# Fitting a nanobody to a helical site on a phage tail protein

A helix spends most of its backbone hydrogen bonds on itself, so a partner must work largely with the side chains it displays. On this phage tail protein from a Caulobacteraceae bacterium, those mixed nonpolar groups with charged ones. The problem was to cover the former without stranding the latter away from water.

Target sequence: MNLASKILAIKLKEETMSVPEWDAIIGIREMNVEQRLRFAEDAKKWPAVAMVRLLITCAFDPETGKPLFEQAHHDSLLQQPGAVVDRIVTEICRISGLGTAESEAAEKN

Starting nanobody: QVQLQESGGGLVQPGGSLRLSCAASGSSISDYVLGWYRQPPGKQREWVATIFMERLRMYADSVKGRFAISRDNAKNTVYLQMNDLKPEDTAVYYCNASRGYSRSWGQGTQVTVSS

The predicted pose of the binder on its target:
Amino acid sequence: MNLASKILAIKLKEETMSVPEWDAIIGIREMNVEQRLRFAEDAKKWPAVAMVRLLITCAFDPETGKPLFEQAHHDSLLQQPGAVVDRIVTEICRISGLGTAESEAAEKN
Amino acid sequence: QVQLQESGGGLVQPGGSLRLSCAASGSSISDYVLGWYRQPPGKQREWVATIFMERLRMYADSVKGRFAISRDNAKNTVYLQMNDLKPEDTAVYYCNASRGYSRSWGQGTQVTVSS
Repeated sequence: MNLASKILAIKLKEETMSVPEWDAIIGIREMNVEQRLRFAEDAKKWPAVAMVRLLITCAFDPETGKPLFEQAHHDSLLQQPGAVVDRIVTEICRISGLGTAESEAAEKN
Repeated sequence: QVQLQESGGGLVQPGGSLRLSCAASGSSISDYVLGWYRQPPGKQREWVATIFMERLRMYADSVKGRFAISRDNAKNTVYLQMNDLKPEDTAVYYCNASRGYSRSWGQGTQVTVSS
């Protein structure tokens, strides 16, 4: 087997998480390279927009495997409680390798 | 609408440290995503760091490992600890609070890193 083909067949990480405020269990998926770059770019201009776009991109319905939200939901998601959306985004970032360990070390400073 | 006021800027030698504070009034910061931006002389304002409500933190590549953003919701204040400062960190530093479509900016504090 070609090494490049083996590498490119590796799937993005997925987990489920409970969101009690929504009475739901949702799927979350690791960001790919393009999505991570877009999230970083959005976050430096419009953090709230960055959170919502990441949610649309990386949250899925665990029963169907399809995206949980669509671009049409963007403005409605901006009206959701910020702490709930923030918690979900934090978990997506964690599985994407944007861990809290670096943040915790800096916080002690 | 939240009002923001930065403080803690000054003149520091390369390798030195400063801690910026941004005091908020008019609203609690607990519902805001908070950030620091800077405008170097003759350049456009650029992003430095963001802290989300659940304390996820993001940093510009140029400051990772040297700068630390934090928030104290009880004191209604956001901080930027700046270590190992370099001449290229010279800029006016602005804090920002974002909620939904709303963004509020402080007036800025000057940081100068010069030997």

Residues are numbered sequentially along each chain, not by an antibody convention. All structures and binding outcomes here were computed, not measured. Each variant was made from the running best, initially the starting nanobody, and compared with it.

## 1. Y59V/S98F

Y59V/S98F was predicted to bind worse. In the binder, Tyr59 of CDR2 had only grazed target Ala106, while Ser98 of CDR3 lay against target Pro47. The variant could not be placed reliably. Phenylalanine may have been too bulky beside the proline, though either substitution could have been responsible.

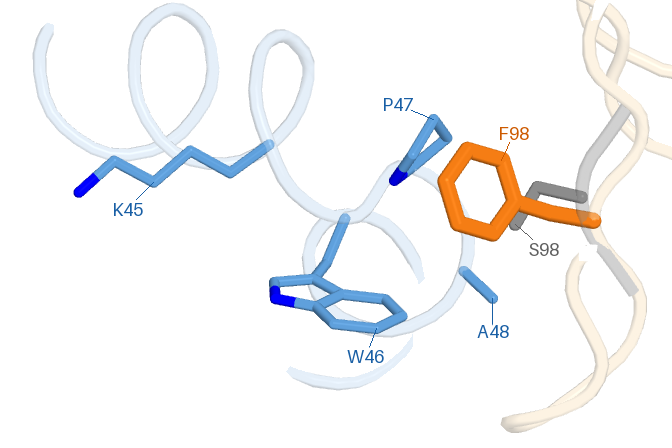
S98F near target Trp46, Pro47 and Ala48, with the old side chain gray, the new one orange and target residues blue. These views use one predicted model apiece and draw its polar contacts as dashes; the discussion ignores those that don't recur across predictions.

## 2. M53G/E54R

The CDR2 pair M53G/E54R was predicted to destabilize the complex. Both original residues had made backbone hydrogen bonds to target Asp86, with Met53 also touching target Gly82 and Glu54 touching target Arg87. No dependable pose emerged. Glycine may have loosened the loop, or the new arginine may have been repelled by Arg87.

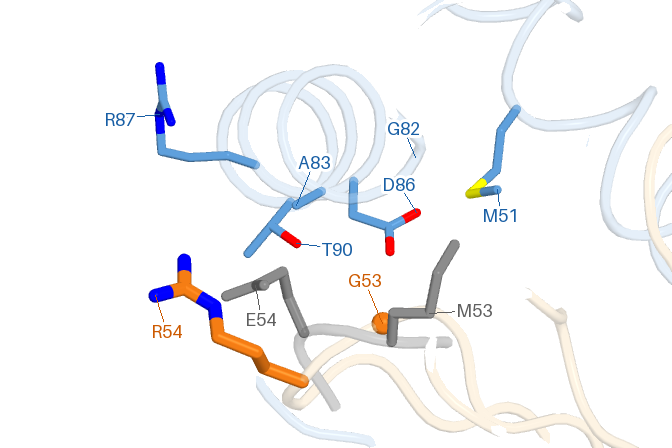
M53G/E54R beside target Gly82, Asp86 and Arg87.

## 3. F52G

F52G alone was predicted to weaken binding. The binder's Phe52, in CDR2, had rested on target Pro47 and Met51, and without it the pose became uncertain. In this version of the loop, the ring apparently supplied useful nonpolar cover.

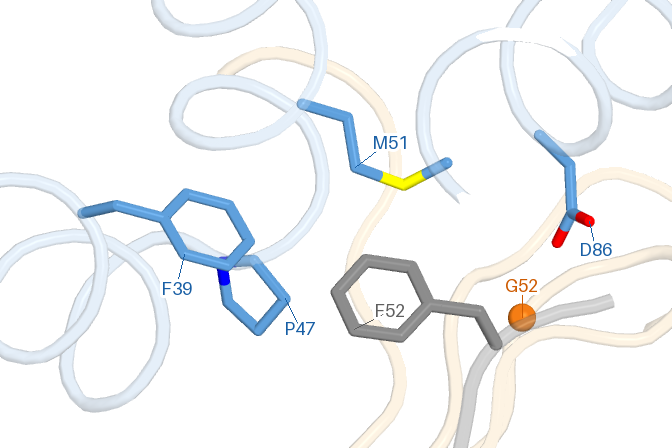
F52G near target Pro47 and Met51.

## 4. M58F/G100I

Predicted binding fell with M58F/G100I. Binder Met58 of CDR2 had fitted against target Phe39, Ala40 and Ala43, while Gly100 of CDR3 brushed target Ala48. Both substitutions added bulk, so crowding was plausible, but the model offered no trustworthy arrangement to show where.

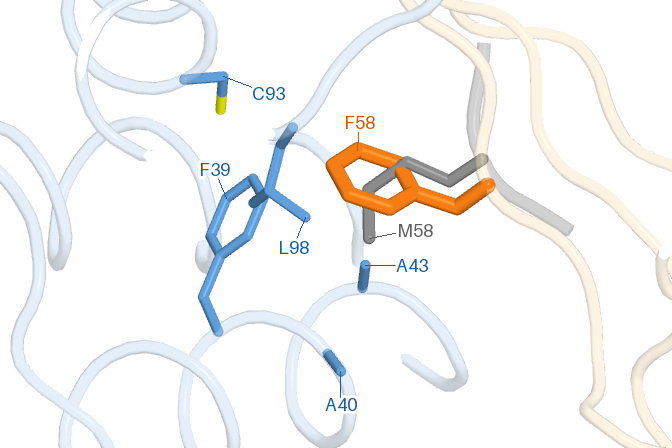
M58F beside target Phe39, Ala40 and Ala43.

## 5. R57Q/R103Y

R57Q/R103Y was predicted to bind less well, and its placement was unresolved. Binder Arg57 of CDR2 had formed a salt bridge with target Glu107, which neutral glutamine could not reproduce. Arg103 of CDR3 had lain along target Trp46 and hydrogen-bonded to the backbone of target Lys45, a reach that a rigid tyrosine might not match.

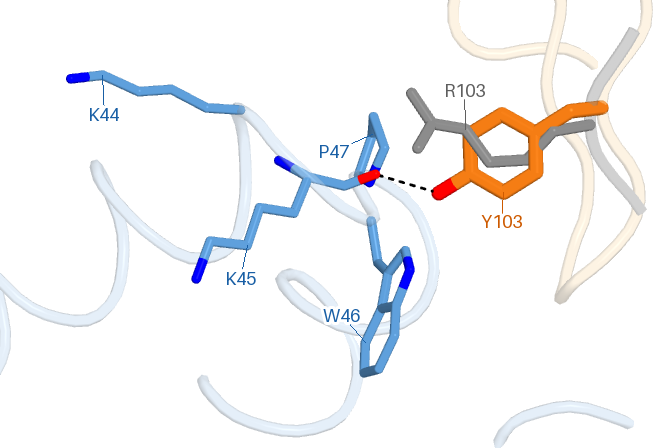
R103Y near target Lys45 and Trp46.

## 6. M53V/E54Y

M53V/E54Y left predicted binding essentially unchanged, and the running best stood. Binder Val53 kept methionine's contacts and added target Ala83, while Tyr54 met target Asp86 and Arg87 as glutamate had. Binder Met58 lost touch with target Ala40. Both backbone hydrogen bonds to Asp86 survived, which suggested why such different side chains were tolerated.

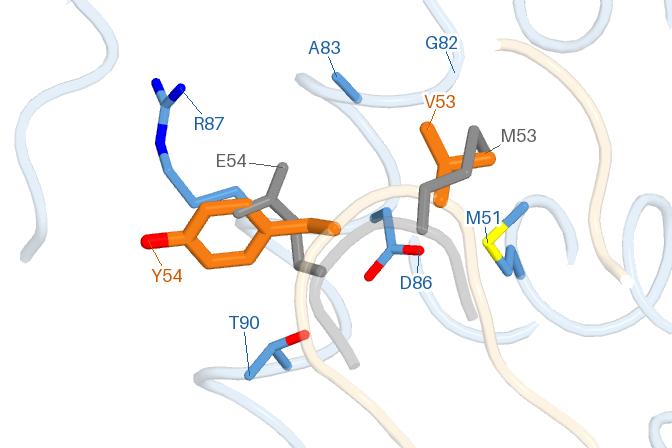
M53V/E54Y beside target Gly82, Ala83, Asp86 and Arg87.

## 7. R55K/Y101T

R55K/Y101T was predicted to make the complex less stable, with no clear binding geometry. Binder Arg55 of CDR2 had made no consistent target contact, whereas Tyr101 of CDR3 had hydrogen-bonded to target Asp75 and leaned on target Leu78. Threonine's shorter reach was the likelier cause, though it was not tested alone.

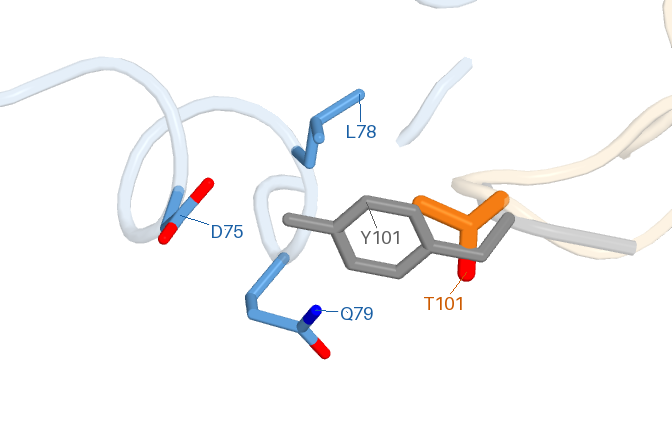
Y101T near target Asp75 and Leu78.

## 8. S98N

S98N was predicted to bind better and became the running best. Binder Asn98 preserved serine's contact with target Pro47 and added a hydrogen bond to the backbone of target Ala48. Elsewhere, binder Met53 gained target Met51, and Met58 lost target Ala40. Backbone groups near the start of a helix often lack partners, and the compact amide seemed well sized to provide one.

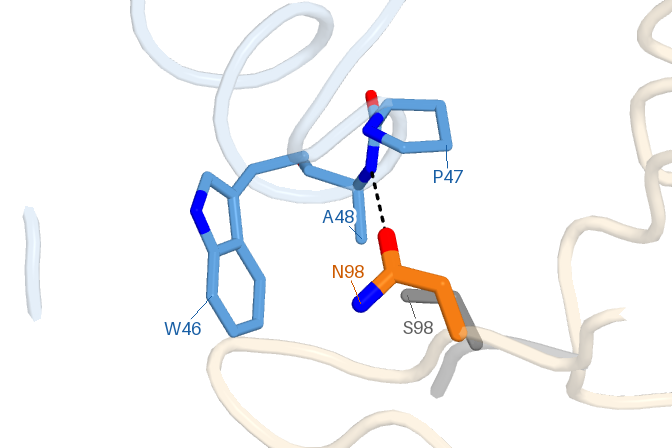
S98N beside target Trp46, Pro47 and Ala48.

## 9. F52L/G100I

F52L/G100I was predicted to bind far worse, and no credible pose was found. Leucine offered less surface than binder Phe52 had presented to target Pro47 and Met51. Binder Gly100 had skimmed target Trp46, Ala48, Val49 and Leu78, perhaps leaving little room for isoleucine. G100I had now appeared in two setbacks, but never by itself.

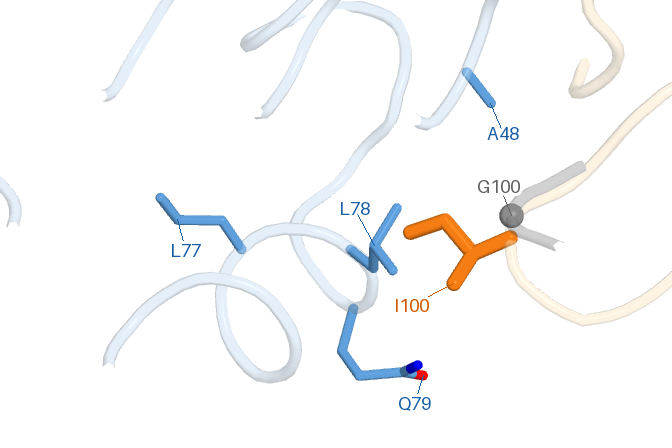
G100I, laid onto the earlier design's pose, near target Ala48 and Leu78.

## 10. T50S/Y101L

T50S/Y101L was predicted to destabilize the complex severely, leaving its geometry undefined. Binder Thr50 of CDR2 had touched target Pro47, and in the running best Tyr101 nestled among target Trp46, Val49, His74 and Leu78. Losing threonine's methyl group, tyrosine's broad ring, or both may have left gaps.

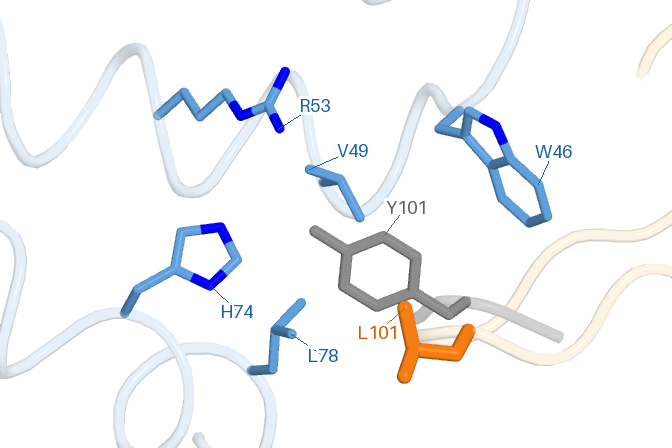
Y101L, laid onto the earlier design's pose, among target Trp46, Val49, His74 and Leu78.

## 11. R57T/N98E

Predicted binding dropped sharply with R57T/N98E, and the nanobody's position became unclear. Threonine could not keep the salt bridge from binder Arg57 to target Glu107. Glutamate, longer than binder Asn98 and charged, may have fitted poorly against target Pro47 and the Ala48 backbone. The two effects could not be separated.

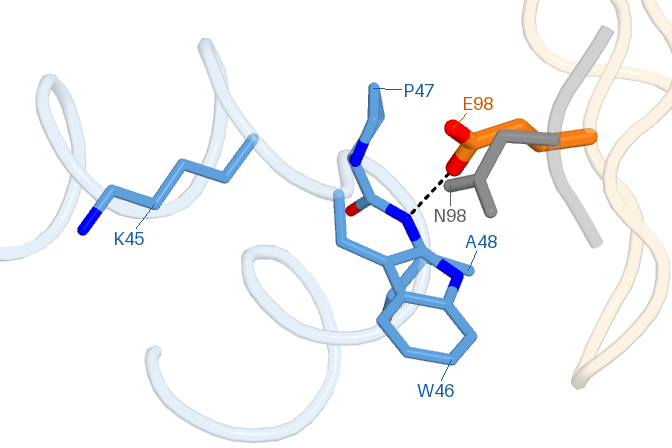
N98E beside target Pro47 and Ala48.

## 12. E54L/M58L

E54L/M58L was predicted to stabilize the complex and was carried forward. Binder Leu54 kept the backbone hydrogen bond to target Asp86 and reached target Arg87, which Glu54 no longer touched in the running best. Binder Leu58 retained target Phe39 and exchanged target Ala43 for target Leu98. Removing a negative charge beside Asp86 may have helped, as may the new nonpolar contact at 58.

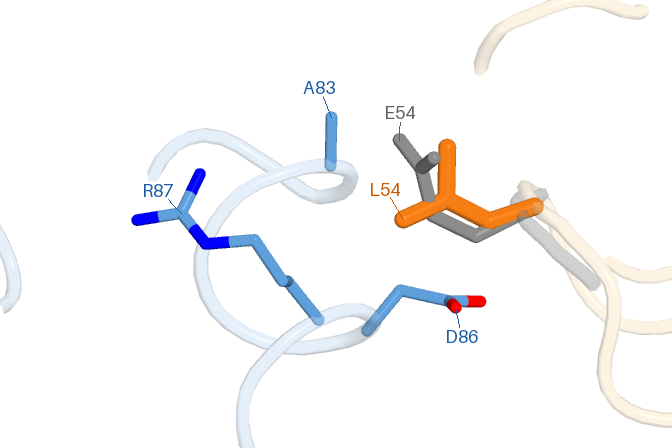
E54L beside target Ala83, Asp86 and Arg87.

## 13. F52G/M53Q

F52G/M53Q was predicted to bind better, giving a new running best. Binder Gly52 gave up target Pro47 and Met51 and only grazed target Asp86. Gln53 also lost Met51, but kept target Gly82 and the backbone hydrogen bond to Asp86. Meanwhile, binder Leu56 took over Met51, and both Arg55 and Leu56 gained backbone hydrogen bonds to Asp86.

Glycine may have let CDR2 settle around the aspartate. Since F52G alone had lowered predicted binding in variant 3, its effect apparently depended on Gln53, the intervening substitutions, or both.

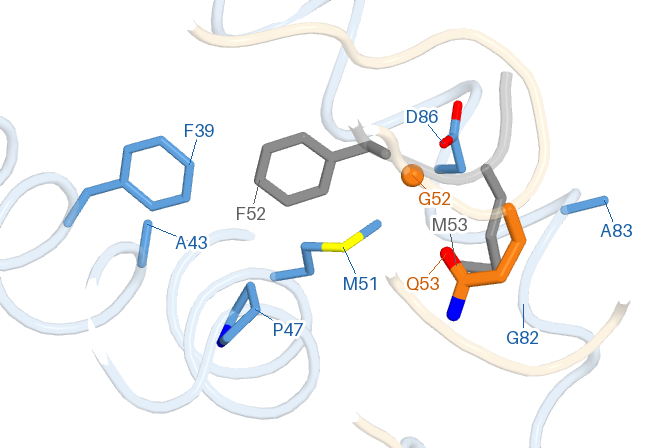
F52G/M53Q near target Pro47, Met51, Gly82 and Asp86.

## 14. L56I/Y101N

L56I/Y101N was predicted to bind much more weakly and had no reliable pose. Binder Leu56 had touched target Met51 and Thr90, with backbone hydrogen bonds to target Asp86 and Thr90. Binder Tyr101 had contacted target Trp46, Val49 and His74 and hydrogen-bonded to target Arg53. Isoleucine's branching nearer the backbone could have disturbed CDR2, while asparagine gave up the ring.

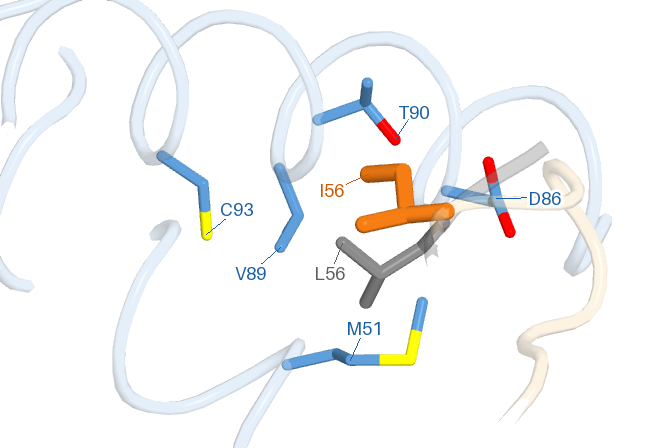
L56I, laid onto the earlier design's pose, near target Met51, Asp86 and Thr90.

## 15. Y101R

Y101R was predicted to destabilize the complex greatly. Binder Arg101 only glanced off target Trp46, Val49, His74 and Asp75, and the hydrogen bond to target Arg53 vanished. The pose shifted, and binder Leu56 lost its nonpolar contact with target Thr90. This single substitution isolated the importance of Tyr101, whose flat ring probably filled the site as none of its replacements could.

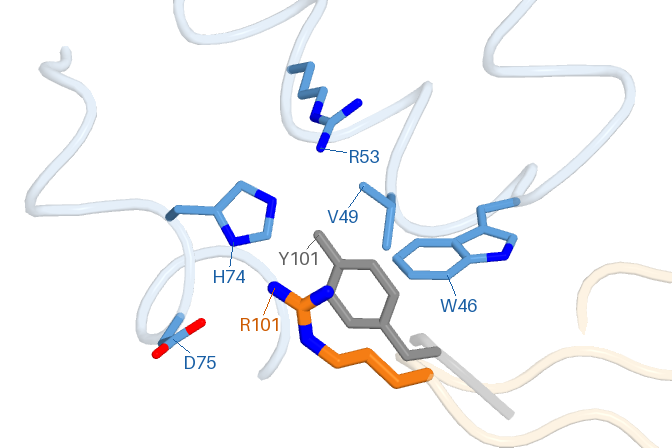
Y101R among target Trp46, Val49, Arg53, His74 and Asp75.

## 16. S102Y/R103Q

The CDR3 pair S102Y/R103Q was predicted to improve binding and was kept. Binder Tyr102 touched target Trp46 as lightly as serine had. Gln103 preserved arginine's contacts with Trp46 and the backbone of target Lys45. Binder Tyr101 regained target Leu78 but lost its hydrogen bond to target Arg53. Shedding positive charge near target lysines may have helped, but the contacts did not clearly explain the gain.

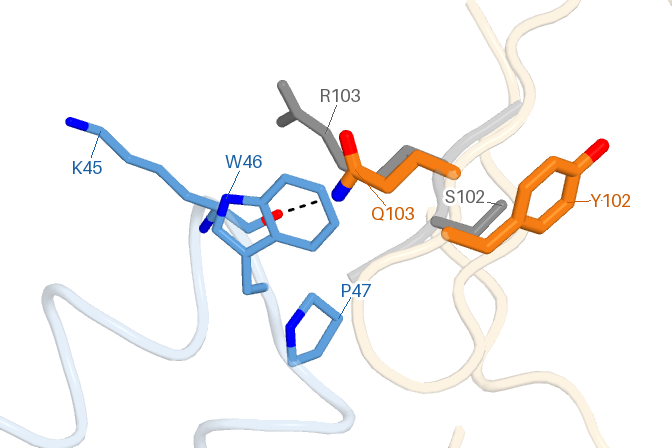
S102Y/R103Q beside target Lys45, Trp46 and Pro47.

## What the target favored

Variant 16 was the best overall, with a confidently modelled interface and far better predicted binding than the start. It carried F52G/M53Q/E54L/M58L/S98N/S102Y/R103Q.

Final nanobody: QVQLQESGGGLVQPGGSLRLSCAASGSSISDYVLGWYRQPPGKQREWVATIGQLRLRLYADSVKGRFAISRDNAKNTVYLQMNDLKPEDTAVYYCNANRGYYQSWGQGTQVTVSS

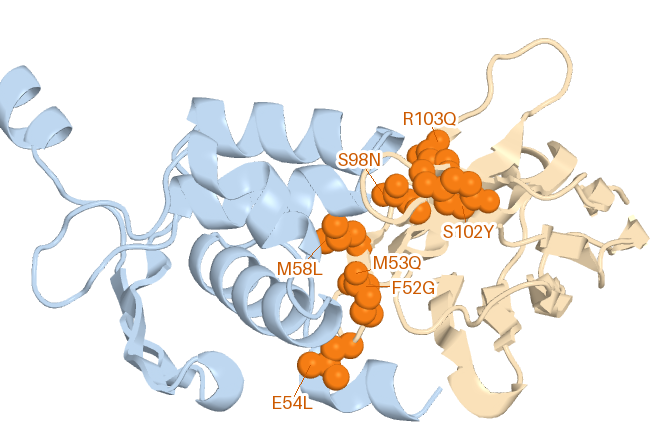
The whole final complex, with the target pale blue, the binder pale orange and side chains that differ from the start as orange spheres.

The predictions favored an interface with two main anchors. In the first, binder residues 53 to 56 turned their backbone toward target Asp86. Side chains could vary at 53 and 54, while leucines at 56 and 58 covered target Met51 and Phe39. Glycine at 52 suited only the remodelled loop.

The second anchor surrounded target Trp46 and Pro47. It favored tyrosine at binder position 101, a compact amide at 98 for the target Ala48 backbone, and a flexible hydrogen-bond donor at 103 for the target Lys45 backbone. The binder's Val33 in CDR1 touched Pro47, and its framework Tyr37 and Trp47 held target Lys44.

The clearest change to avoid was replacing Tyr101. On weaker evidence, from paired substitutions, the predictions also disfavored bulk at binder positions 98 and 100, phenylalanine at 58, isoleucine at 56, Gly53 with Arg54, and loss of Arg57, although its salt bridge was not among the final contacts.